Designing a minibinder against a Commensalibacter ImmA/IrrE family metallo-endopeptidase

The surface covered by the binder ran from a largely hydrophobic patch between helices, across several polar loops, to the edge of a strand flanked by lysines and arginines. It belonged to an ImmA/IrrE family metallo-endopeptidase from an unclassified Commensalibacter. The 71-residue binder laid its second helix on the patch and draped a long, acidic loop over the rest. All structures and shifts in binding described here were computed, and none was measured.

Target sequence: MARQLLETLPDQTKKLITPFLGMRPVPLGKIAKEFGVKVFTSPLEQGISGQIAKEGNDFVIRINKYESRQRQRFTLAHELAHFFLHKDIIENEGSIKDNTLYRSGNSDAVEAQANRLAAEIIMPDEKIKDDLNYLRQNMDEETFDMIASKWEVSNQALRIKLLTVGG

Starting binder sequence: QTPREIAESMSLEDRLPFFLRYGDPGEKPPKDDDKGDLEVEDEDGSDDDDIFYPLTESQAEIYEILLEMLQ

Structure prediction before any mutation:
């Protein structure tokens, strides 16, 4: 069984997040509020999906208002993942920006961690396993579409997630 | 790196975030009164409803290659 990044978070942090991970869709804005993180949509430049920054005593997430709802939702989860995993980077450098150009490298490793944790938050394994069990008893296209709609994800994303948890 | 080289370098666990981010390429930004689960405030209050940033050609190509590999 592969170890999740969510499991590496401090116990207190996990206790605060866990109640939200049982909801479909996961209420990302409420998670941010639970940790006192401010969230805005902002007119960011093309190529920048979002940013998390330390502004005074506050962590502030800005999400590009000109991107789709699906991308904005992922961006919020991604910036929260930086808050959970990379707070020291934010404090040392002032901010982390979510550049939409996809490439590999050491800076890509930090982004890859944020992407993986974001995916874990958006579709938590425990609740997804419940949906997999339901699909095994009620497999049809309409049921699959309904579950993807409840999670607010594409059918392709749900298919991949079910492959990773079903094994 | 070409789009194919990028797609082929991704493990299954790294492909999922890509599909979560880029799953509906043609979807437009939500209108101001659709707050949804984000519960966010529009920082500048602008009514620039016509501005929308689609996927780049590279992102769209990577997406299609990953779909092909999923089959």
């Amino acid at each position: 069984m592969a170890r999740q990044l969510l499991e590496t978070l401090p116990d207190q942090t996990k206790k605060l997040i866990t109640p939200f991970l049982g909801m479909r869709p996961v209420p990302l804005g409420k998670i941010a509020k639970e940790f006192g993180v401010k969230v805005f949509t902002s007119p960011l430049e093309q190529g920048i999906s979002g940013q998390i920054a330390k502004e005074g005593n506050d962590f502030v997430i800005r999400i590009n208002k000109y991107e789709s709802r699906q991308r904005q939702r992922f961006t919020l989860a991604h910036e929260l993942a930086h808050f959970f995993l990379h707070k020291d980077i934010i404090e040392n450098e002032g901010s982390i920006k979510d550049n939409t150009l996809y490439r590999s490298g050491n800076s890509d490793a930090v982004e890859a961690q944020a992407n993986r944790l974001a995916a874990e938050i958006i579709m938590p394994d425990e609740k997804i396993k419940d949906d997999l069990n339901y699909l095994r008893q009620n497999m049809d296209e309409e049921t699959f579409d309904m579950i993807a709609s409840k999670w607010e994800v594409s059918n392709q994303a749900l298919r991949i997630k079910l492959l990773t948890v079903g094994g | 790196q070409t789009p194919r080289e990028i797609a082929e370098s991704m493990s299954l666990e790294d492909r999922l975030p890509f599909f979560l981010r880029y799953g509906d390429p043609g979807e437009k930004p939500p209108k101001d009164d659709d707050k949804g689960d984000l519960e966010v405030e529009d920082e500048d209050g602008s009514d620039d409803d016509d501005i929308f940033y689609p996927l780049t050609e590279s992102q769209a190509e990577i997406y299609e290659i990953l779909l092909e590999m999923l089959q």

Each mutant was made from the baseline, meaning the best design up to that point, which was initially the starting binder.

The first mutant had glutamine in place of Leu38, a binder loop residue that lay against the target's Arg69, Arg73 and Leu76. Predicted binding was greatly diminished. The binder could no longer be placed reliably, so there were no new contacts to read. Leucine probably suited the target's leucine and the hydrocarbon stems of its arginines better than a polar amide could.

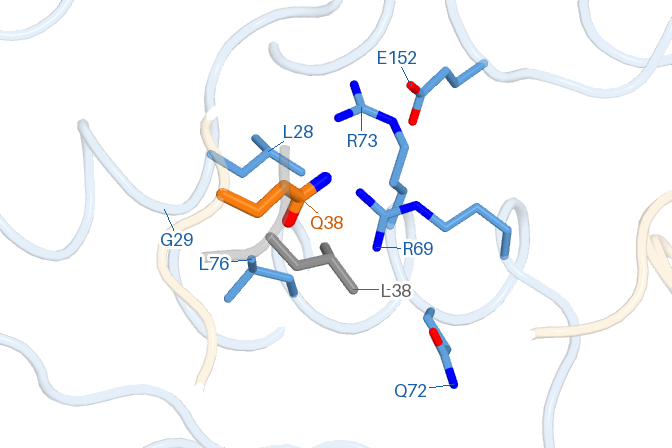
Glutamine in place of Leu38 near target Arg69, Arg73 and Leu76, with the old side chain gray, the new one orange and target residues blue. Throughout, dashed lines are the polar contacts of just the one model drawn; a bond that most other predictions lack is treated as absent in the text.

Proline was tried in place of Glu39, a loop residue that touched target Lys30 and formed a salt bridge with Lys33. Predicted affinity went down. The proline met target Val39 instead of either lysine. Losing the charge pair was a likely cause, although proline's restricted backbone may also have mattered.

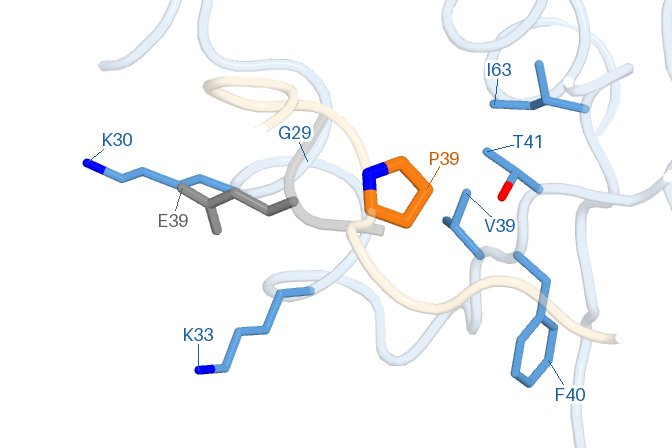
Proline in place of Glu39, with target Lys30, Lys33 and Val39.

Another mutant put aspartate in place of Glu39, shortening the acid beside those two target lysines. Compared with the baseline, it was predicted to preserve affinity, and it was not adopted. Aspartate gave up the packing against target Lys30 but still paired with Lys33, suggesting that charge mattered more here than length.

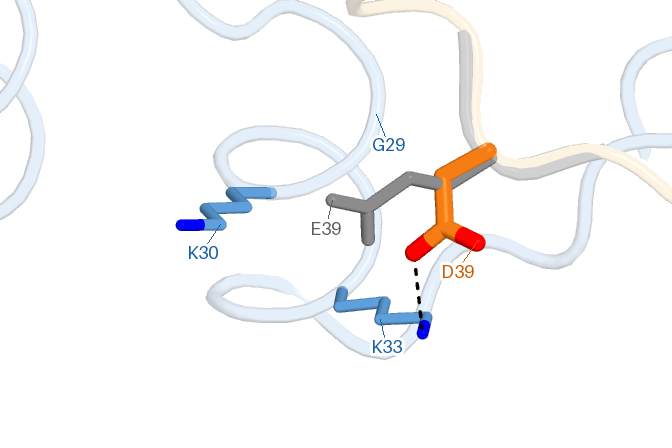
Aspartate in place of Glu39, with target Gly29, Lys30 and Lys33.

Tyrosine in place of Glu43 came together with arginine in place of Tyr53. Glu43 had touched target Phe40, hydrogen-bonded to Thr41 and Ser42, and paired with Arg62. Tyr53 had rested among target Glu45, Gln46, Asn64 and Tyr66, with a backbone hydrogen bond to the last. Binding was expected to fall sharply. The new tyrosine merely lay against target Ser42 and Pro43, while the arginine made only a backbone hydrogen bond to target Arg71. Two well-connected loop sites had been disrupted, and either could have caused the fall.

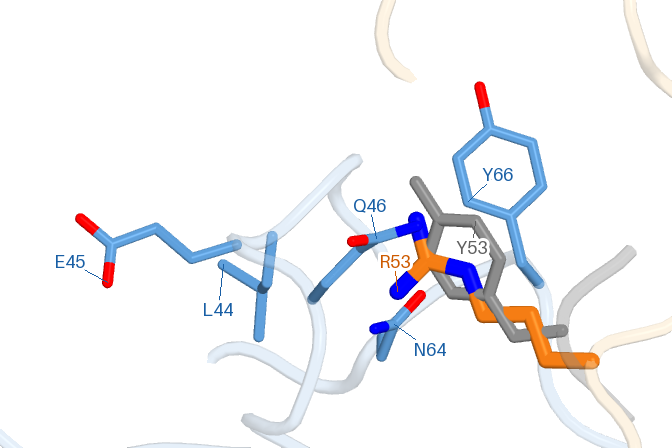
Arginine in place of Tyr53, with target Glu45, Gln46, Asn64 and Tyr66.

In the second helix, leucine went in place of Glu13 and lysine in place of Pro17. The glutamate had formed a salt bridge with target Arg116, and the proline had touched target Phe74 and Asn115. The pair left the binder's modelled hold far looser. No dependable arrangement of the complex emerged. Removing an acid and adding a base near target Arg116 may have been unfavorable, but neither change was tested alone.

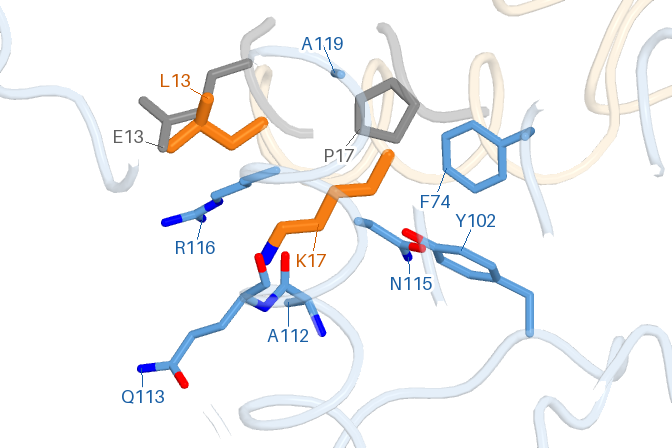
Lysine in place of Pro17 and leucine in place of Glu13, laid onto the earlier design's pose beside target Phe74, Asn115 and Arg116.

The next mutant carried tryptophan in place of Leu20 and glycine in place of Asp42. From the second helix, Leu20 had nestled among target Phe74, Ala119, Ile122, Met123, Val153 and Ala157, while Asp42 in the loop had paired with target Lys65. The computed complex seemed much more loosely bound, and its geometry was uncertain. Tryptophan may have overfilled the hydrophobic pocket, though glycine also removed a charge and could have slackened the loop.

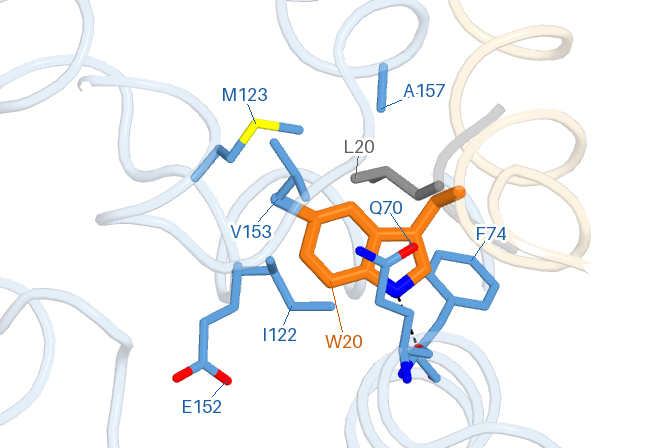
Tryptophan in place of Leu20, with target Phe74, Ile122, Met123, Val153 and Ala157.

Arginine in place of Leu12 and serine in place of Phe19 altered the same helix. Leu12 had contacted target Ile160 and Thr164, and Phe19 had covered target Gln156, Ala157 and Ile160. Predicted binding was diminished. The arginine only grazed Thr164, and the serine retained just Ile160. Together they probably buried less of this target helix's nonpolar face.

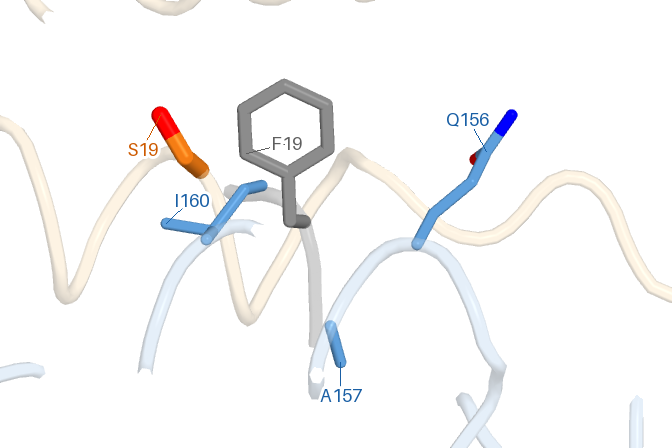
Serine in place of Phe19, with target Gln156, Ala157 and Ile160.

Valine was put in place of Arg21, a second-helix residue that lay on target Phe74, hydrogen-bonded to Ser49 and paired with Asp98. The affinity prediction pointed down. Valine packed against target Arg71, Phe74 and Leu101, which apparently did not make up for the polar bonds that a long, charged side chain had supplied.

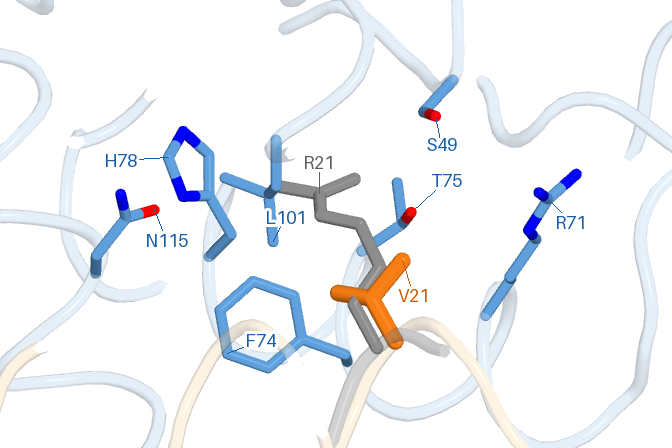
Valine in place of Arg21, with target Ser49, Arg71, Phe74 and Leu101.

Glutamate in place of Asp44 was combined with isoleucine in place of Pro54, both in the loop. Asp44 had touched target Pro43 and paired with Lys65, whereas Pro54 had only brushed target Gln46 and Arg71. Relative to the baseline, the mutant was predicted to have reduced affinity. The binder shifted, the glutamate found no lasting partner, and the isoleucine skimmed target Gly47 and Ile48. Keeping the charge had not kept the salt bridge, though either change could have moved the loop.

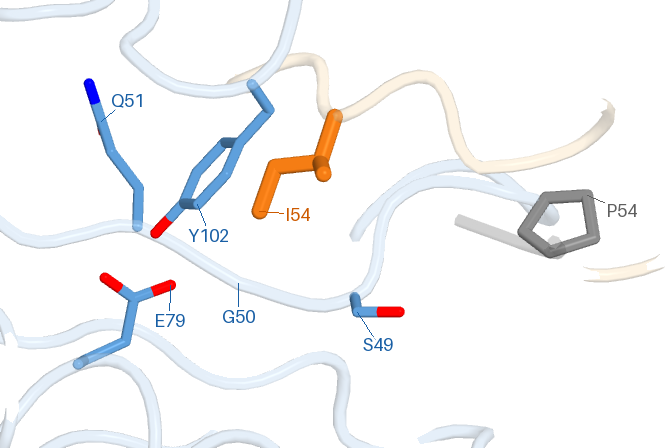
Isoleucine in place of Pro54, with the old binder laid onto the new pose near target Ser49, Gly50 and Gln51.

Glutamine went in place of Leu55, a loop residue that leaned on target Arg71. Binding was expected to hold, and the baseline stayed as it was. The glutamine made no consistent contact with the target, so this leucine's packing appeared dispensable.

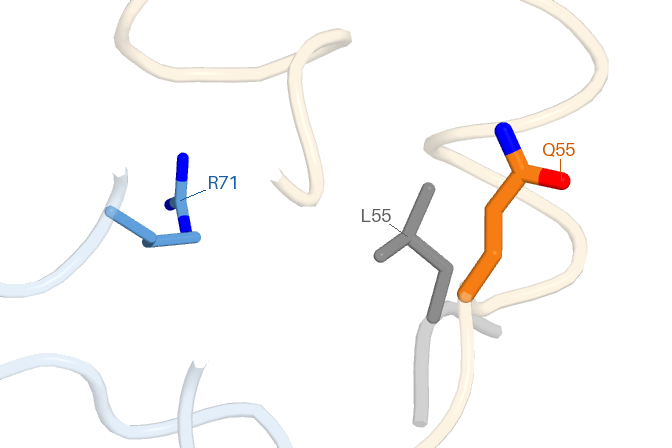
Glutamine in place of Leu55, with target Arg71.

Glycine in place of Asp14 accompanied alanine in place of Tyr53. Asp14, in the second helix, had paired with target Arg116, and Tyr53 had filled its site beside target Asn64 and Tyr66. The changes left the predicted hold on the target much looser. No trustworthy placement of the binder was found. The missing ring, the missing acid and glycine's tendency to weaken helices were all plausible causes.

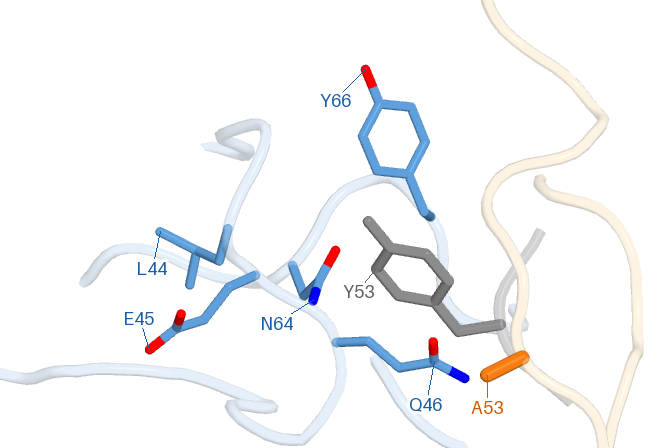
Alanine in place of Tyr53, laid onto the earlier design's pose beside target Glu45, Gln46, Asn64 and Tyr66.

Aspartate in place of Tyr53, at that same loop site, was paired with phenylalanine in place of Tyr63, a third-helix residue in glancing contact with target Gln156. The modelled complex seemed far more loosely bound. Aspartate kept the backbone bond to target Tyr66 and hydrogen-bonded to Asn64, but lost the packing against Glu45 and Tyr66 and sat close to Glu67. The phenylalanine had no stable target contact. Lost packing and repulsion between the acids seemed the likelier explanation, though the changes were not separated.

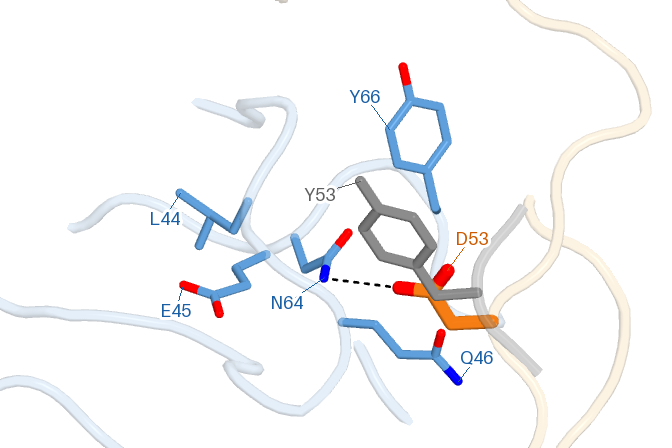
Aspartate in place of Tyr53, with target Glu45, Gln46, Asn64 and Tyr66.

Phenylalanine in place of Tyr22 came with lysine in place of Pro30. Tyr22, in the second helix, had touched target Arg71, and Pro30 in the loop had touched target Arg69 and Gln72. Predicted binding was essentially unaffected, and neither change was kept. Phenylalanine stayed on Arg71 and also reached target Tyr102, while the lysine found no regular partner. Either the hydroxyl and the proline contributed little, or gains and losses cancelled.

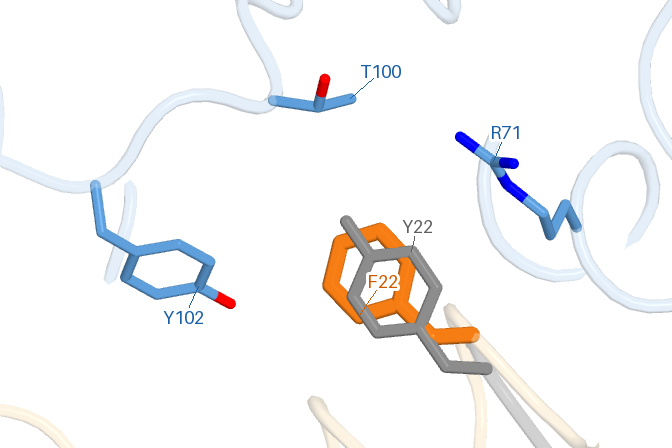
Phenylalanine in place of Tyr22, with target Arg71, Thr100 and Tyr102.

Tyrosine in place of Leu12 and alanine in place of Gly23 altered opposite ends of the second helix. Leu12 had lain on target Ile160 and Thr164, and the backbone of Gly23 had hydrogen-bonded to target Gln70. Predicted affinity came out flat, so the baseline was retained. Tyrosine touched Thr164 and bonded to the backbone of target Leu163, while alanine lost the Gln70 bond and just reached target Arg71. Position 12 appeared able to accommodate a larger ring.

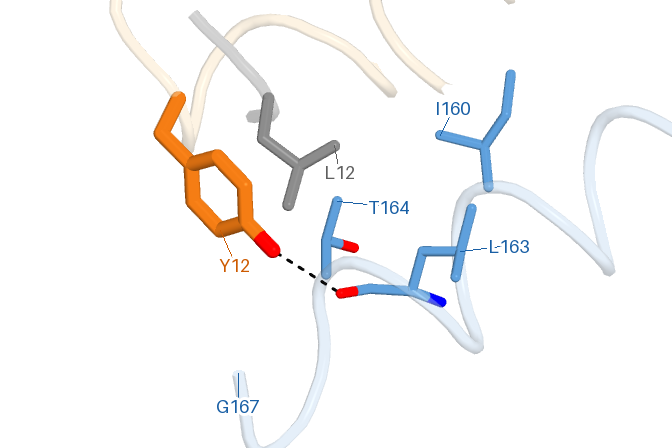
Tyrosine in place of Leu12, with target Ile160, Leu163 and Thr164.

Asparagine was tried in place of Lys35, a loop residue that scarcely met target Arg69. It was predicted to preserve the baseline's affinity and was not carried forward. Asparagine made the same faint contact, as might be expected of a peripheral position.

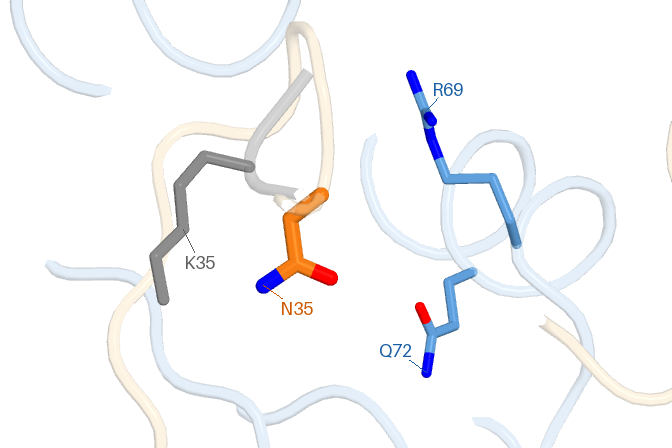
Asparagine in place of Lys35, with target Arg69 and Gln72.

Valine in place of Pro17 was combined with arginine in place of Lys28. Pro17 had sat against target Phe74 and Asn115, and Lys28 in the loop had lightly touched target Ser68 and Arg69. Binding was expected to rise, and this mutant became the baseline. Valine kept the proline's partners and the arginine made no persistent contact, so the contacts did not explain the gain. Valine may have steadied the second helix by restoring the backbone NH that proline lacks, but its effect was not isolated.

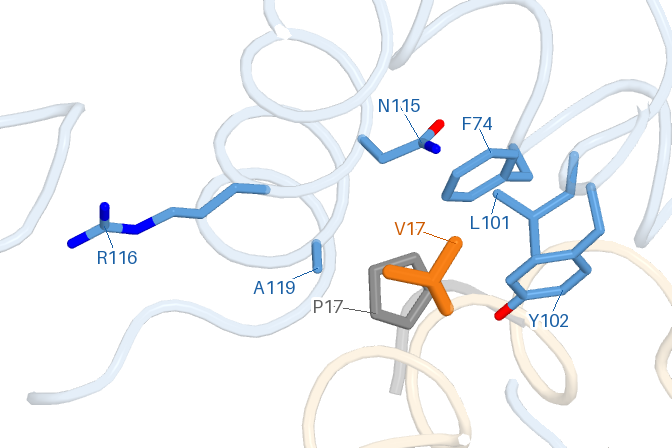
Valine in place of Pro17, with target Phe74, Asn115 and Arg116.

On that baseline, histidine went in place of Tyr53, which lay among target Glu45, Gln46, Asn64 and Tyr66 and made backbone hydrogen bonds to Tyr66 and Arg71. The change left the predicted hold tighter and was kept. Histidine preserved both backbone bonds and the packing against Glu45, Gln46 and Tyr66, and now hydrogen-bonded to Asn64. Elsewhere, binder Asp24 gained a hydrogen bond to target Ser68, while binder Asp37 lost a salt bridge with target Arg69. A smaller, polar ring probably suited the site by offering both a flat face and a partner for the asparagine.

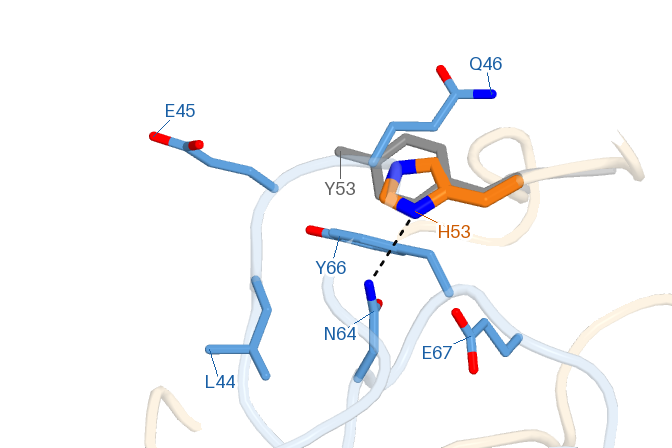
Histidine in place of Tyr53, with target Glu45, Gln46, Asn64 and Tyr66.

The best design overall carried valine in place of Pro17, arginine in place of Lys28 and histidine in place of Tyr53. It was predicted to bind far better than the starting binder, and its interface was modelled with confidence.

Final binder sequence: QTPREIAESMSLEDRLVFFLRYGDPGERPPKDDDKGDLEVEDEDGSDDDDIFHPLTESQAEIYEILLEMLQ

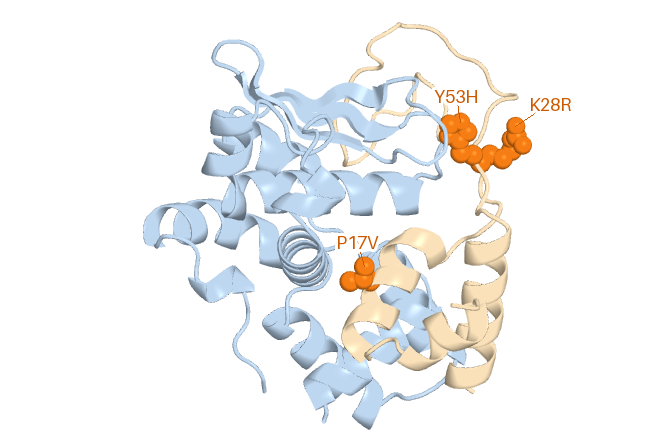
The whole final complex, with the target pale blue, the binder pale orange and the side chains that differ from the start as orange spheres.

Taken together, the predictions favored a binder helix that presented Leu16, Val17, Phe19 and Leu20 to the target's hydrophobic patch around Phe74, Met123 and Ala157, with arginine preferred to valine at position 21. In the binder's loop they favored a hydrophobic leucine at 38, an acid of either length at 39 facing target Lys33, and a ring at 53, with histidine the best tried. The original acids at binder positions 42 to 44, facing target Arg62 and Lys65, also appeared worth keeping, although the evidence for them, as for positions 17, 19 and 20, came from paired changes, and Leu16 was never varied. Binder positions 12, 22, 23, 30, 35 and 55 each tolerated a substitution. The predictions argued against glutamine at 38 and proline at 39 and, less directly, against lysine at 17, a small polar residue at 19, extra bulk at 20, and alanine, aspartate or arginine at 53.